# Reshaping a minibinder for the UPF0102 protein IPMB12_00420

A tryptophan on a β-strand is the landmark of this site on IPMB12_00420, a UPF0102 protein from Zophobihabitans entericus. The surface also offers isoleucines on strands, leucines in loops, and a scattering of polar and acidic side chains. All structures and outcomes below were computed rather than measured, with each effect judged by comparing predicted interfaces.

Target sequence: MPTRNSGTRSLNKRQIGTRFEIIARDFLQHHGLIFIDQNCYFKGGEIDLIMQDGLCWVFVEVRFRRNSHFGSAAATVNSSKQQRLITSAMLWLQRQGLNPETEEYRFDIFAITGQEKQWITHVFGA

Starting binder: QEIRLEVNGHEFSFRVDASADELRRLMRRVSEVIREAAAKGDDPALEELDAFFMTVLIFYRKAKRQ

Structure prediction before any mutation:
Amino acid sequence: MPTRNSGTRSLNKRQIGTRFEIIARDFLQHHGLIFIDQNCYFKGGEIDLIMQDGLCWVFVEVRFRRNSHFGSAAATVNSSKQQRLITSAMLWLQRQGLNPETEEYRFDIFAITGQEKQWITHVFGA
Amino acid sequence: QEIRLEVNGHEFSFRVDASADELRRLMRRVSEVIREAAAKGDDPALEELDAFFMTVLIFYRKAKRQ
């Protein structure tokens, strides 16, 4: 038998983040949202998850706290992070050939605190 | 040329030269059926509907670029 503690497979930060994004995606799909893309990178920012709710593009920030000692994962997004997310979303829409001025979109948070899941819609702007 | 899907008694189709407005209306109709399938836990239907929606979305993006 090899190793390990790794019978518990060694997970790096990226693998852990991907797991939480899968949890968010599955939850949102069971609420009727359509999965579009994930882990989209831009200069100065990143979008964790992109879904569609009807005709509305939904840009989702996935957050995790191991437990409430570190504050709730649902805590608000500071204005600097908010601005980077807005900028990334605008760039993503433009990459799709879409005009942000004519598209419907919103920003949501999917927060996991321990085992508790919270989906918070329309968290800022637009 | 048309692209079609039939699932759970719903039938969807669109012409490959459909307008952005027509495709937008189709996406709305498909998403209503997606919500029904999600509420029922009908994963096979969801898989088909999601794939079809993504196809419609491709043509929607093309139509919007004009």
């Amino acid at each position: 038998m090899p190793t390990r503690n790794s019978g518990t497979r060694s997970l790096n930060k990226r693998q852990i983040g991907t797991r939480f994004e899968i949890i968010a995606r599955d939850f949102l799909q069971h609420h009727g949202l359509i999965f579009i893309d994930q882990n989209c990178y831009f200069k100065g920012g990143e979008i964790d998850l992109i879904m569609q709710d009807g005709l509305c593009w939904v840009f989702v920030e996935v957050r995790f706290r191991r437990n409430s000692h570190f504050g709730s994962a649902a805590a608000t997004v500071n204005s600097s992070k908010q601005q980077r997310l807005i900028t990334s979303a605008m760039l993503w829409l433009q990459r799709q050939g879409l005009n942000p001025e004519t598209e419907e979109y919103r920003f949501d948070i999917f927060a996991i605190t321990g085992q508790e899941k919270q989906w918070i819609t329309h968290v800022f702007g637009a | 040329q048309e692209i079609r899907l039939e699932v759970n008694g719903h039938e969807f189709s669109f012409r490959v030269d459909a307008s952005a407005d027509e495709l937008r209306r189709l996406m709305r109709r498909v998403s209503e059926v997606i919500r029904e399938a999600a509420a029922k836990g009908d994963d096979p239907a969801l898989e088909e509907l999601d794939a079809f929606f993504m196809t419609v979305l491709i043509f929607y993006r093309k139509a919007k670029r004009q």

The 66-residue binder met the target with two helices. Each trial mutated the parent sequence, meaning the best binder up to that point.

## Trial 1: R24F and M27Y

Binder Arg24 and Met27, on helix 1, both rested against Leu55 in a target loop. With aromatic rings at these positions, the design ranked far lower and was dropped. It had no reliable placement on the target, perhaps because the rigid rings could not settle around the leucine.

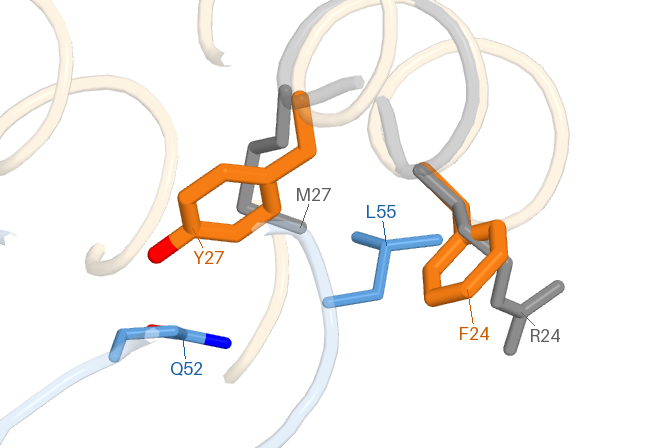
R24F and M27Y are overlaid on the parent's pose near target Gln52 and Leu55, with old side chains gray, new ones orange and target residues blue. Here and below, any dashes link polar atoms that lie close in one sampled model; some don't hold up in repeat predictions, and the text doesn't count them.

## Trial 2: A38F and R65H

Binder Ala38, on helix 1, touched target His30, while binder Arg65, on helix 2, hydrogen-bonded to the backbone of target Gln96 and lay against Gly97. Computed binding went down sharply, so the parent sequence stayed. No dependable complex emerged. Phenylalanine may have overfilled the alanine's space, although either mutation could have been responsible.

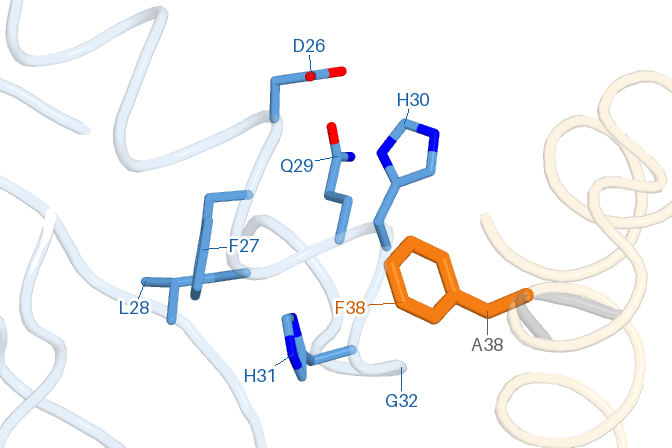
A38F is overlaid on the parent's pose beside target Gln29, His30 and Gly32.

## Trial 3: R24K and I34F

On helix 1, Arg24 contacted target Leu55, and Ile34 sat against target Gly32 and Ile34. The pair was predicted to improve binding and entered the parent sequence. Lys24 kept the leucine contact, and Phe34 extended its packing to target Leu33. Binder Arg35 and Phe53 gained packing on target Gly32 and Ile36, respectively, while binder Arg65 lost its hold. The broad ring plausibly covered the target's loop more fully, but it was not tested alone.

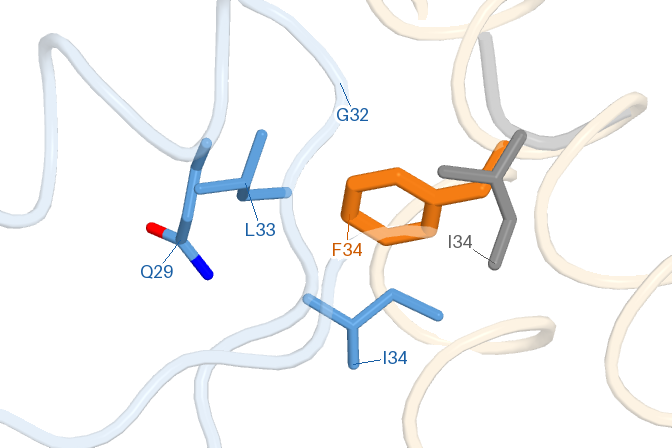
I34F is shown with target Gln29, Gly32, Leu33 and Ile34.

## Trial 4: R28K and R61S

Binder Arg28 leaned on target Leu55. Arg61, on helix 2, hydrogen-bonded to target Gln96 and packed against it and Leu98. By the model, the variant was much less likely to bind, and it was set aside. Lys28 retained its contact, but Ser61 made only a hydrogen bond to the Gln96 backbone, suggesting that the longer chain's packing mattered.

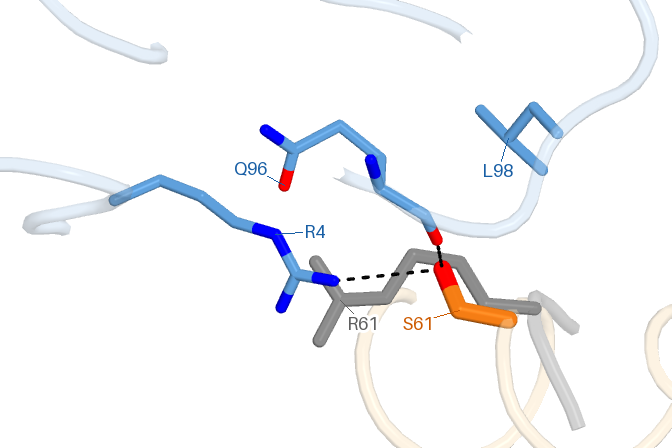
R61S appears with target Arg4, Gln96 and Leu98.

## Trial 5: F53L and M54W

In helix 2, Phe53 covered target Ile34, Ile36 and Gln52, while Met54 grazed target Phe35 and Ile36. These mutations were predicted to impair binding severely and were not kept. The binder's position became uncertain. Shifting bulk between neighbours may have spoiled the fit against the target's strands.

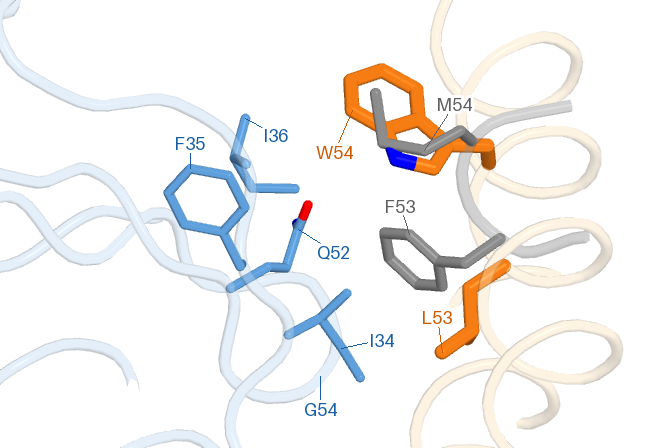
F53L and M54W are shown with target Ile34, Phe35, Ile36 and Gln52.

## Trial 6: L57R and R65F

Binder Leu57 lay against the target's tryptophan, Trp57, whereas binder Arg65 only brushed target Gln96 and Gly97. The design ranked far below the parent sequence, with no trustworthy pose. Replacing the tryptophan's hydrophobic partner with a charged one seems the likelier cause.

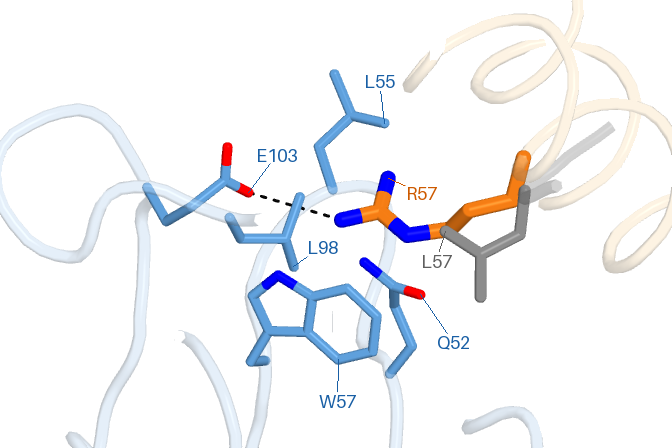
L57R is drawn among target Leu55, Trp57, Leu98 and Glu103.

## Trial 7: F34Y and R61P

Binder Phe34 spanned target Gly32 to Ile34, and binder Arg61 engaged target Gln96 and Leu98. Computed binding fell steeply, and neither mutation was retained. The model could not place this variant with confidence. Proline tends to disrupt helices, and tyrosine's hydroxyl can be costly to bury, so both were plausible culprits.

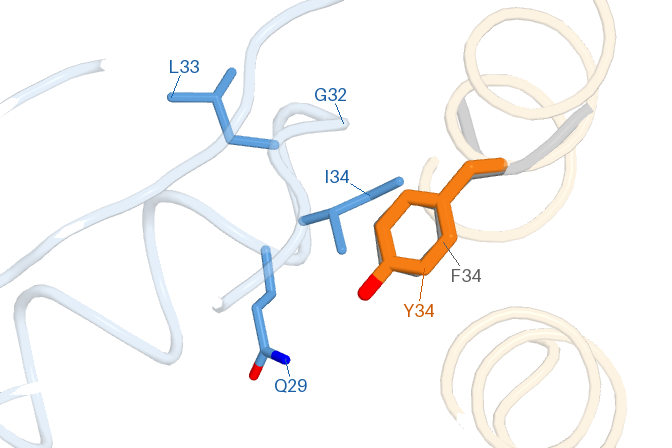
F34Y is superimposed on the parent's pose by target Gly32, Leu33 and Ile34.

## Trial 8: F14L and K24R

Phe14, on the binder's second strand, had no lasting contact with the target, and Lys24 touched target Leu55. A far lower ranking left the parent sequence in place. No reliable pose was found. Since the starting design had accommodated Arg24, suspicion falls on F14L, which may have disturbed the binder's own fold.

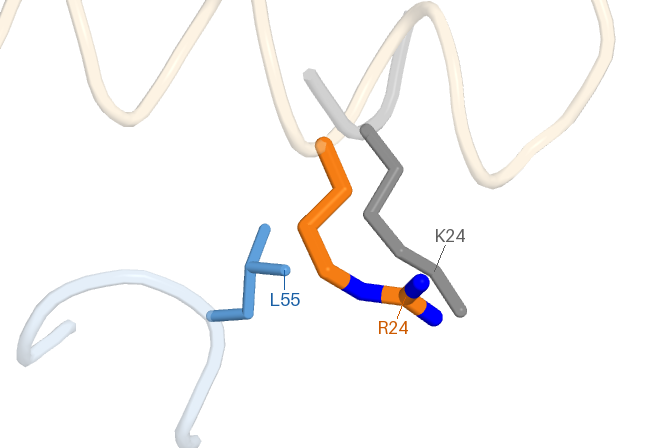
K24R is overlaid on the parent's pose next to target Leu55.

## Trial 9: A38H

The methyl group of binder Ala38 sat against target His30. Histidine here was predicted to impair binding greatly, so alanine stayed. The binding geometry became uncertain, as it had with the pair containing A38F. This single mutation suggests that the position has little room for a ring.

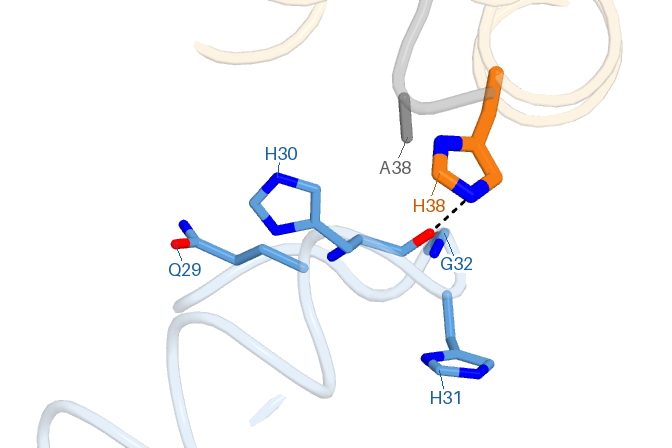
A38H is shown beside target Gln29, His30, His31 and Gly32.

## Trial 10: F34I and R35Q

Binder Phe34 covered target Gly32 to Ile34, and binder Arg35 touched target Gly32 and formed a salt bridge with Asp53. The variant ranked much lower and was discarded. Its pose shifted, leaving the restored isoleucine on target Ile34 alone and Gln35 scarcely reaching its partners. Reduced packing and the missing charge probably both contributed.

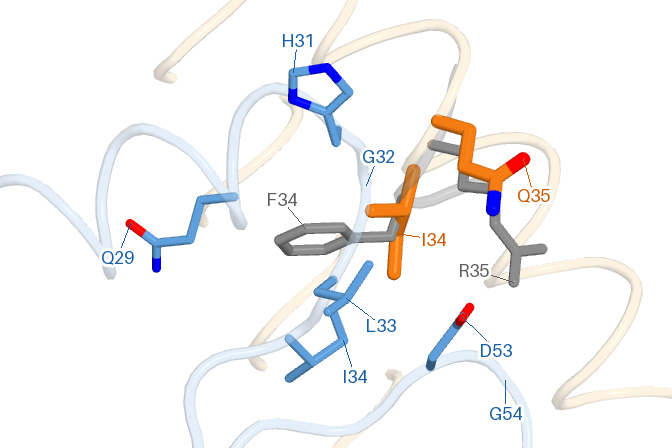
F34I and R35Q appear with target Gly32, Leu33, Ile34 and Asp53.

## Trial 11: F34Q and F53Y

Binder Phe34 and Phe53 converged on target Ile34 and nearby residues from separate helices. The model judged this variant far less likely to bind, and both phenylalanines stayed. Without a dependable pose, contacts could not explain the result, though glutamine may have been a poor substitute for the ring at position 34.

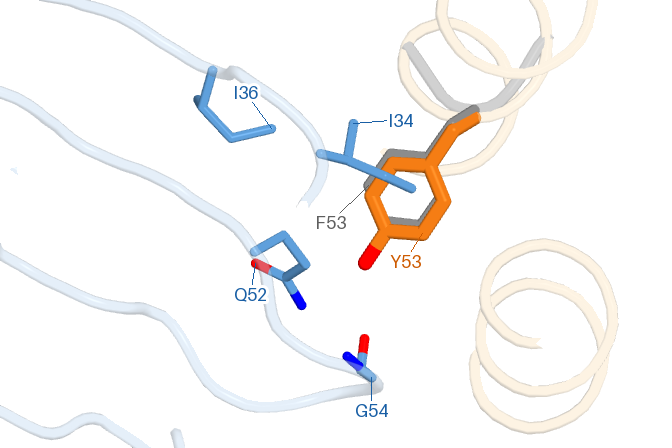
F53Y is superimposed on the parent's pose near target Ile34, Ile36 and Gln52.

## Trial 12: M27L and A38H

Binder Met27 rested on target Leu55, and binder Ala38 on target His30. Computed binding dropped heavily, and the pair was rejected. Placement was again uncertain. Because A38H had done the same by itself, this trial revealed little about leucine at position 27.

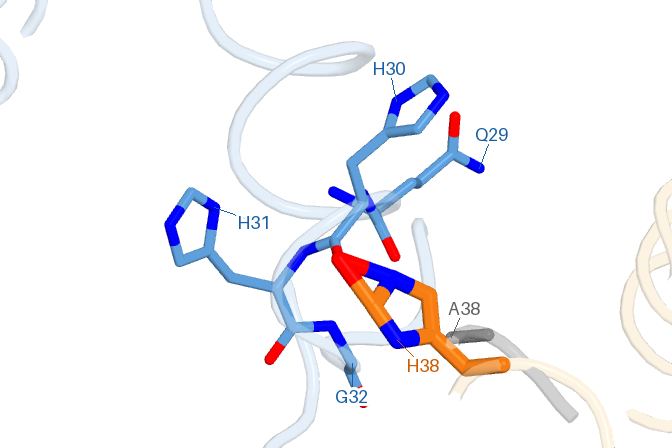
A38H is drawn with target His30 and its neighbours Gln29, His31 and Gly32.

## Trial 13: R61K

Binder Arg61 hydrogen-bonded to target Gln96 and lay along Gln96 and Leu98. With lysine, computed binding went up, giving a new parent sequence. Lys61 kept the bond and packing with Gln96 but released Leu98, and binder Lys64 regained the salt bridge to target Glu103 seen at the start. The slimmer side chain may have helped this end of the helix settle.

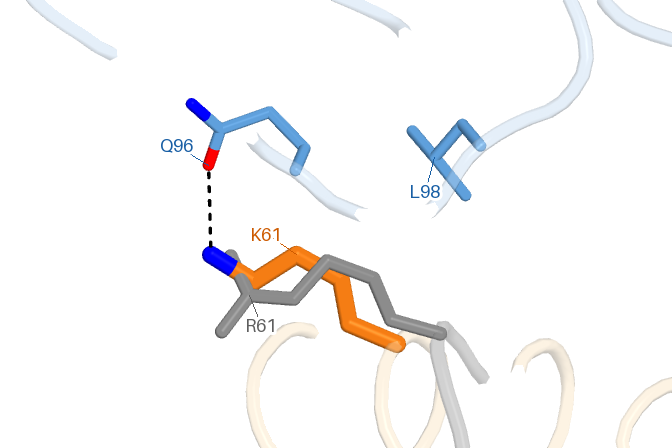
R61K is shown with target Gln96 and Leu98.

## Trial 14: L46I and M54E

Both helix 2 residues made only glancing contact, Leu46 with target His30 and Met54 with target Arg14, Phe35 and Ile36. The design ranked far lower and was not carried forward. Neither new residue held a steady contact. Binder Lys24 traded target Leu55 for a salt bridge with Glu104, and binder Tyr60 gained packing on target Glu103, but binder Ser31 left target Gly54 and binder Arg35 lost its salt bridge. A charge beside hydrophobic residues, or a β-branched side chain in the helix, may have unsettled the interface.

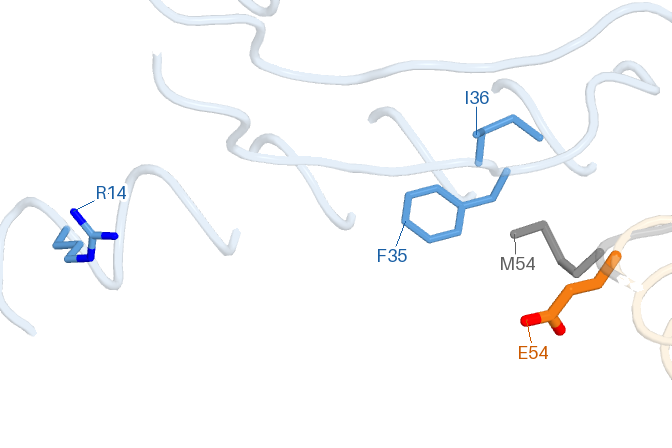
M54E appears with target Arg14, Phe35 and Ile36.

## Trial 15: N8G and R35K

Asn8, in a binder loop, had no persistent target contact, while Arg35 touched target Gly32 and paired with Asp53. The variant was more likely to bind, by the model, and became the parent sequence. Lys35 preserved those interactions and added a hydrogen bond to the Gly32 backbone, and binder Met54 settled onto target Ile36. The added bond is a plausible explanation, although Gly8, still off the interface, could have helped the fold.

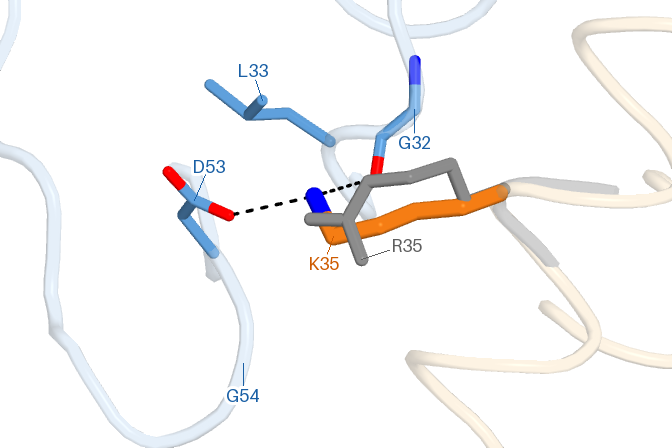
R35K is drawn with target Gly32, Leu33, Asp53 and Gly54.

## Trial 16: D50N and F53H

On helix 2, Asp50 skimmed target Gln29, Ile34 and Phe35, and Phe53 packed against target Ile34, Ile36 and Gln52. The design ranked higher, and both mutations were kept. Asn50 hydrogen-bonded to target Gln29 and the Phe35 backbone, and also packed against Phe35. His53 stayed on target Ile34, gave up Ile36 and hydrogen-bonded to Gln52. Binder Met27 and Leu46 gained packing on target Leu55 and His30, respectively, while binder Ser31 lost its packing on target Gly54. The pair probably satisfied polar groups along the strands, since asparagine can donate hydrogen bonds that charged aspartate cannot.

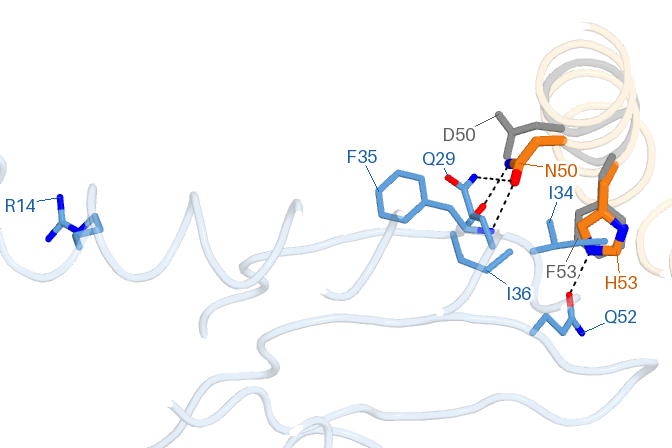
D50N and F53H are shown with target Gln29, Ile34, Phe35 and Gln52.

## Trial 17: K35N and K61S

Binder Lys35 held target Gly32 and Asp53, and binder Lys61 held target Gln96. Shortening both was predicted to impair binding strongly, so the lysines stayed. Asn35 only grazed target His31 and Gly32, and Ser61 hardly reached Gln96. Binder Lys24, Met27 and Leu46 also lost their packing. The neutral replacements probably lacked the reach, and at position 35 the charge, to anchor the helices.

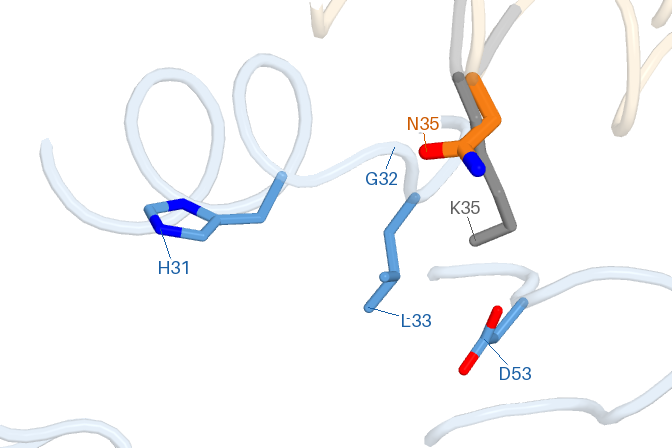
K35N appears with target His31, Gly32, Leu33 and Asp53.

## What this target wants from a binder

The best design came from trial 16 and ranked far higher than the start. It carried N8G, R24K, I34F, R35K, D50N, F53H and R61K.

Final binder: QEIRLEVGGHEFSFRVDASADELKRLMRRVSEVFKEAAAKGDDPALEELNAFHMTVLIFYKKAKRQ

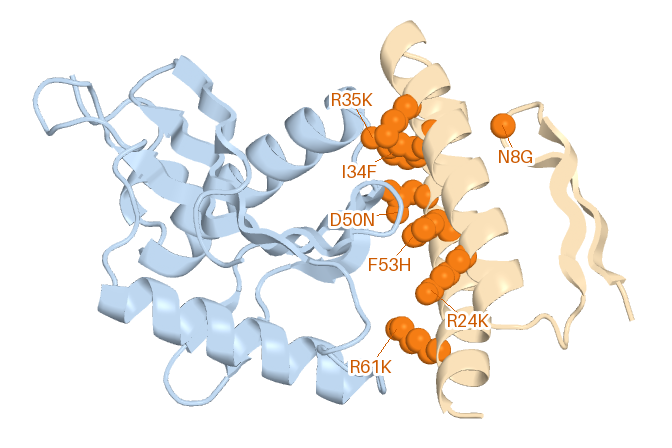
The final complex is shown with the target pale blue, the binder pale orange and side chains that differ from the start as orange spheres.

On helix 1, the predictions favored long, flexible side chains at 24, 27 and 28 around target Leu55, and phenylalanine at 34 across target Gly32 to Ile34. They also favored lysine at 35 to pair with target Asp53, and a small alanine at 38 against target His30.

On helix 2, they favored hydrogen-bonding asparagine at 50 and histidine at 53, facing target Gln29, Phe35 and Gln52. Hydrophobic residues at 54 and 57 suited target Ile36 and Trp57. Lysine at 61 reached target Gln96, while tyrosine at 60 and lysine at 64 engaged target Leu98 and Glu103.

The clearest thing to avoid was a ring at binder position 38. The predictions also disfavored aromatics at 24 and 27, short neutral residues at 35 and 61, and charges at 54 and 57, although these lessons came from paired mutations and are less certain.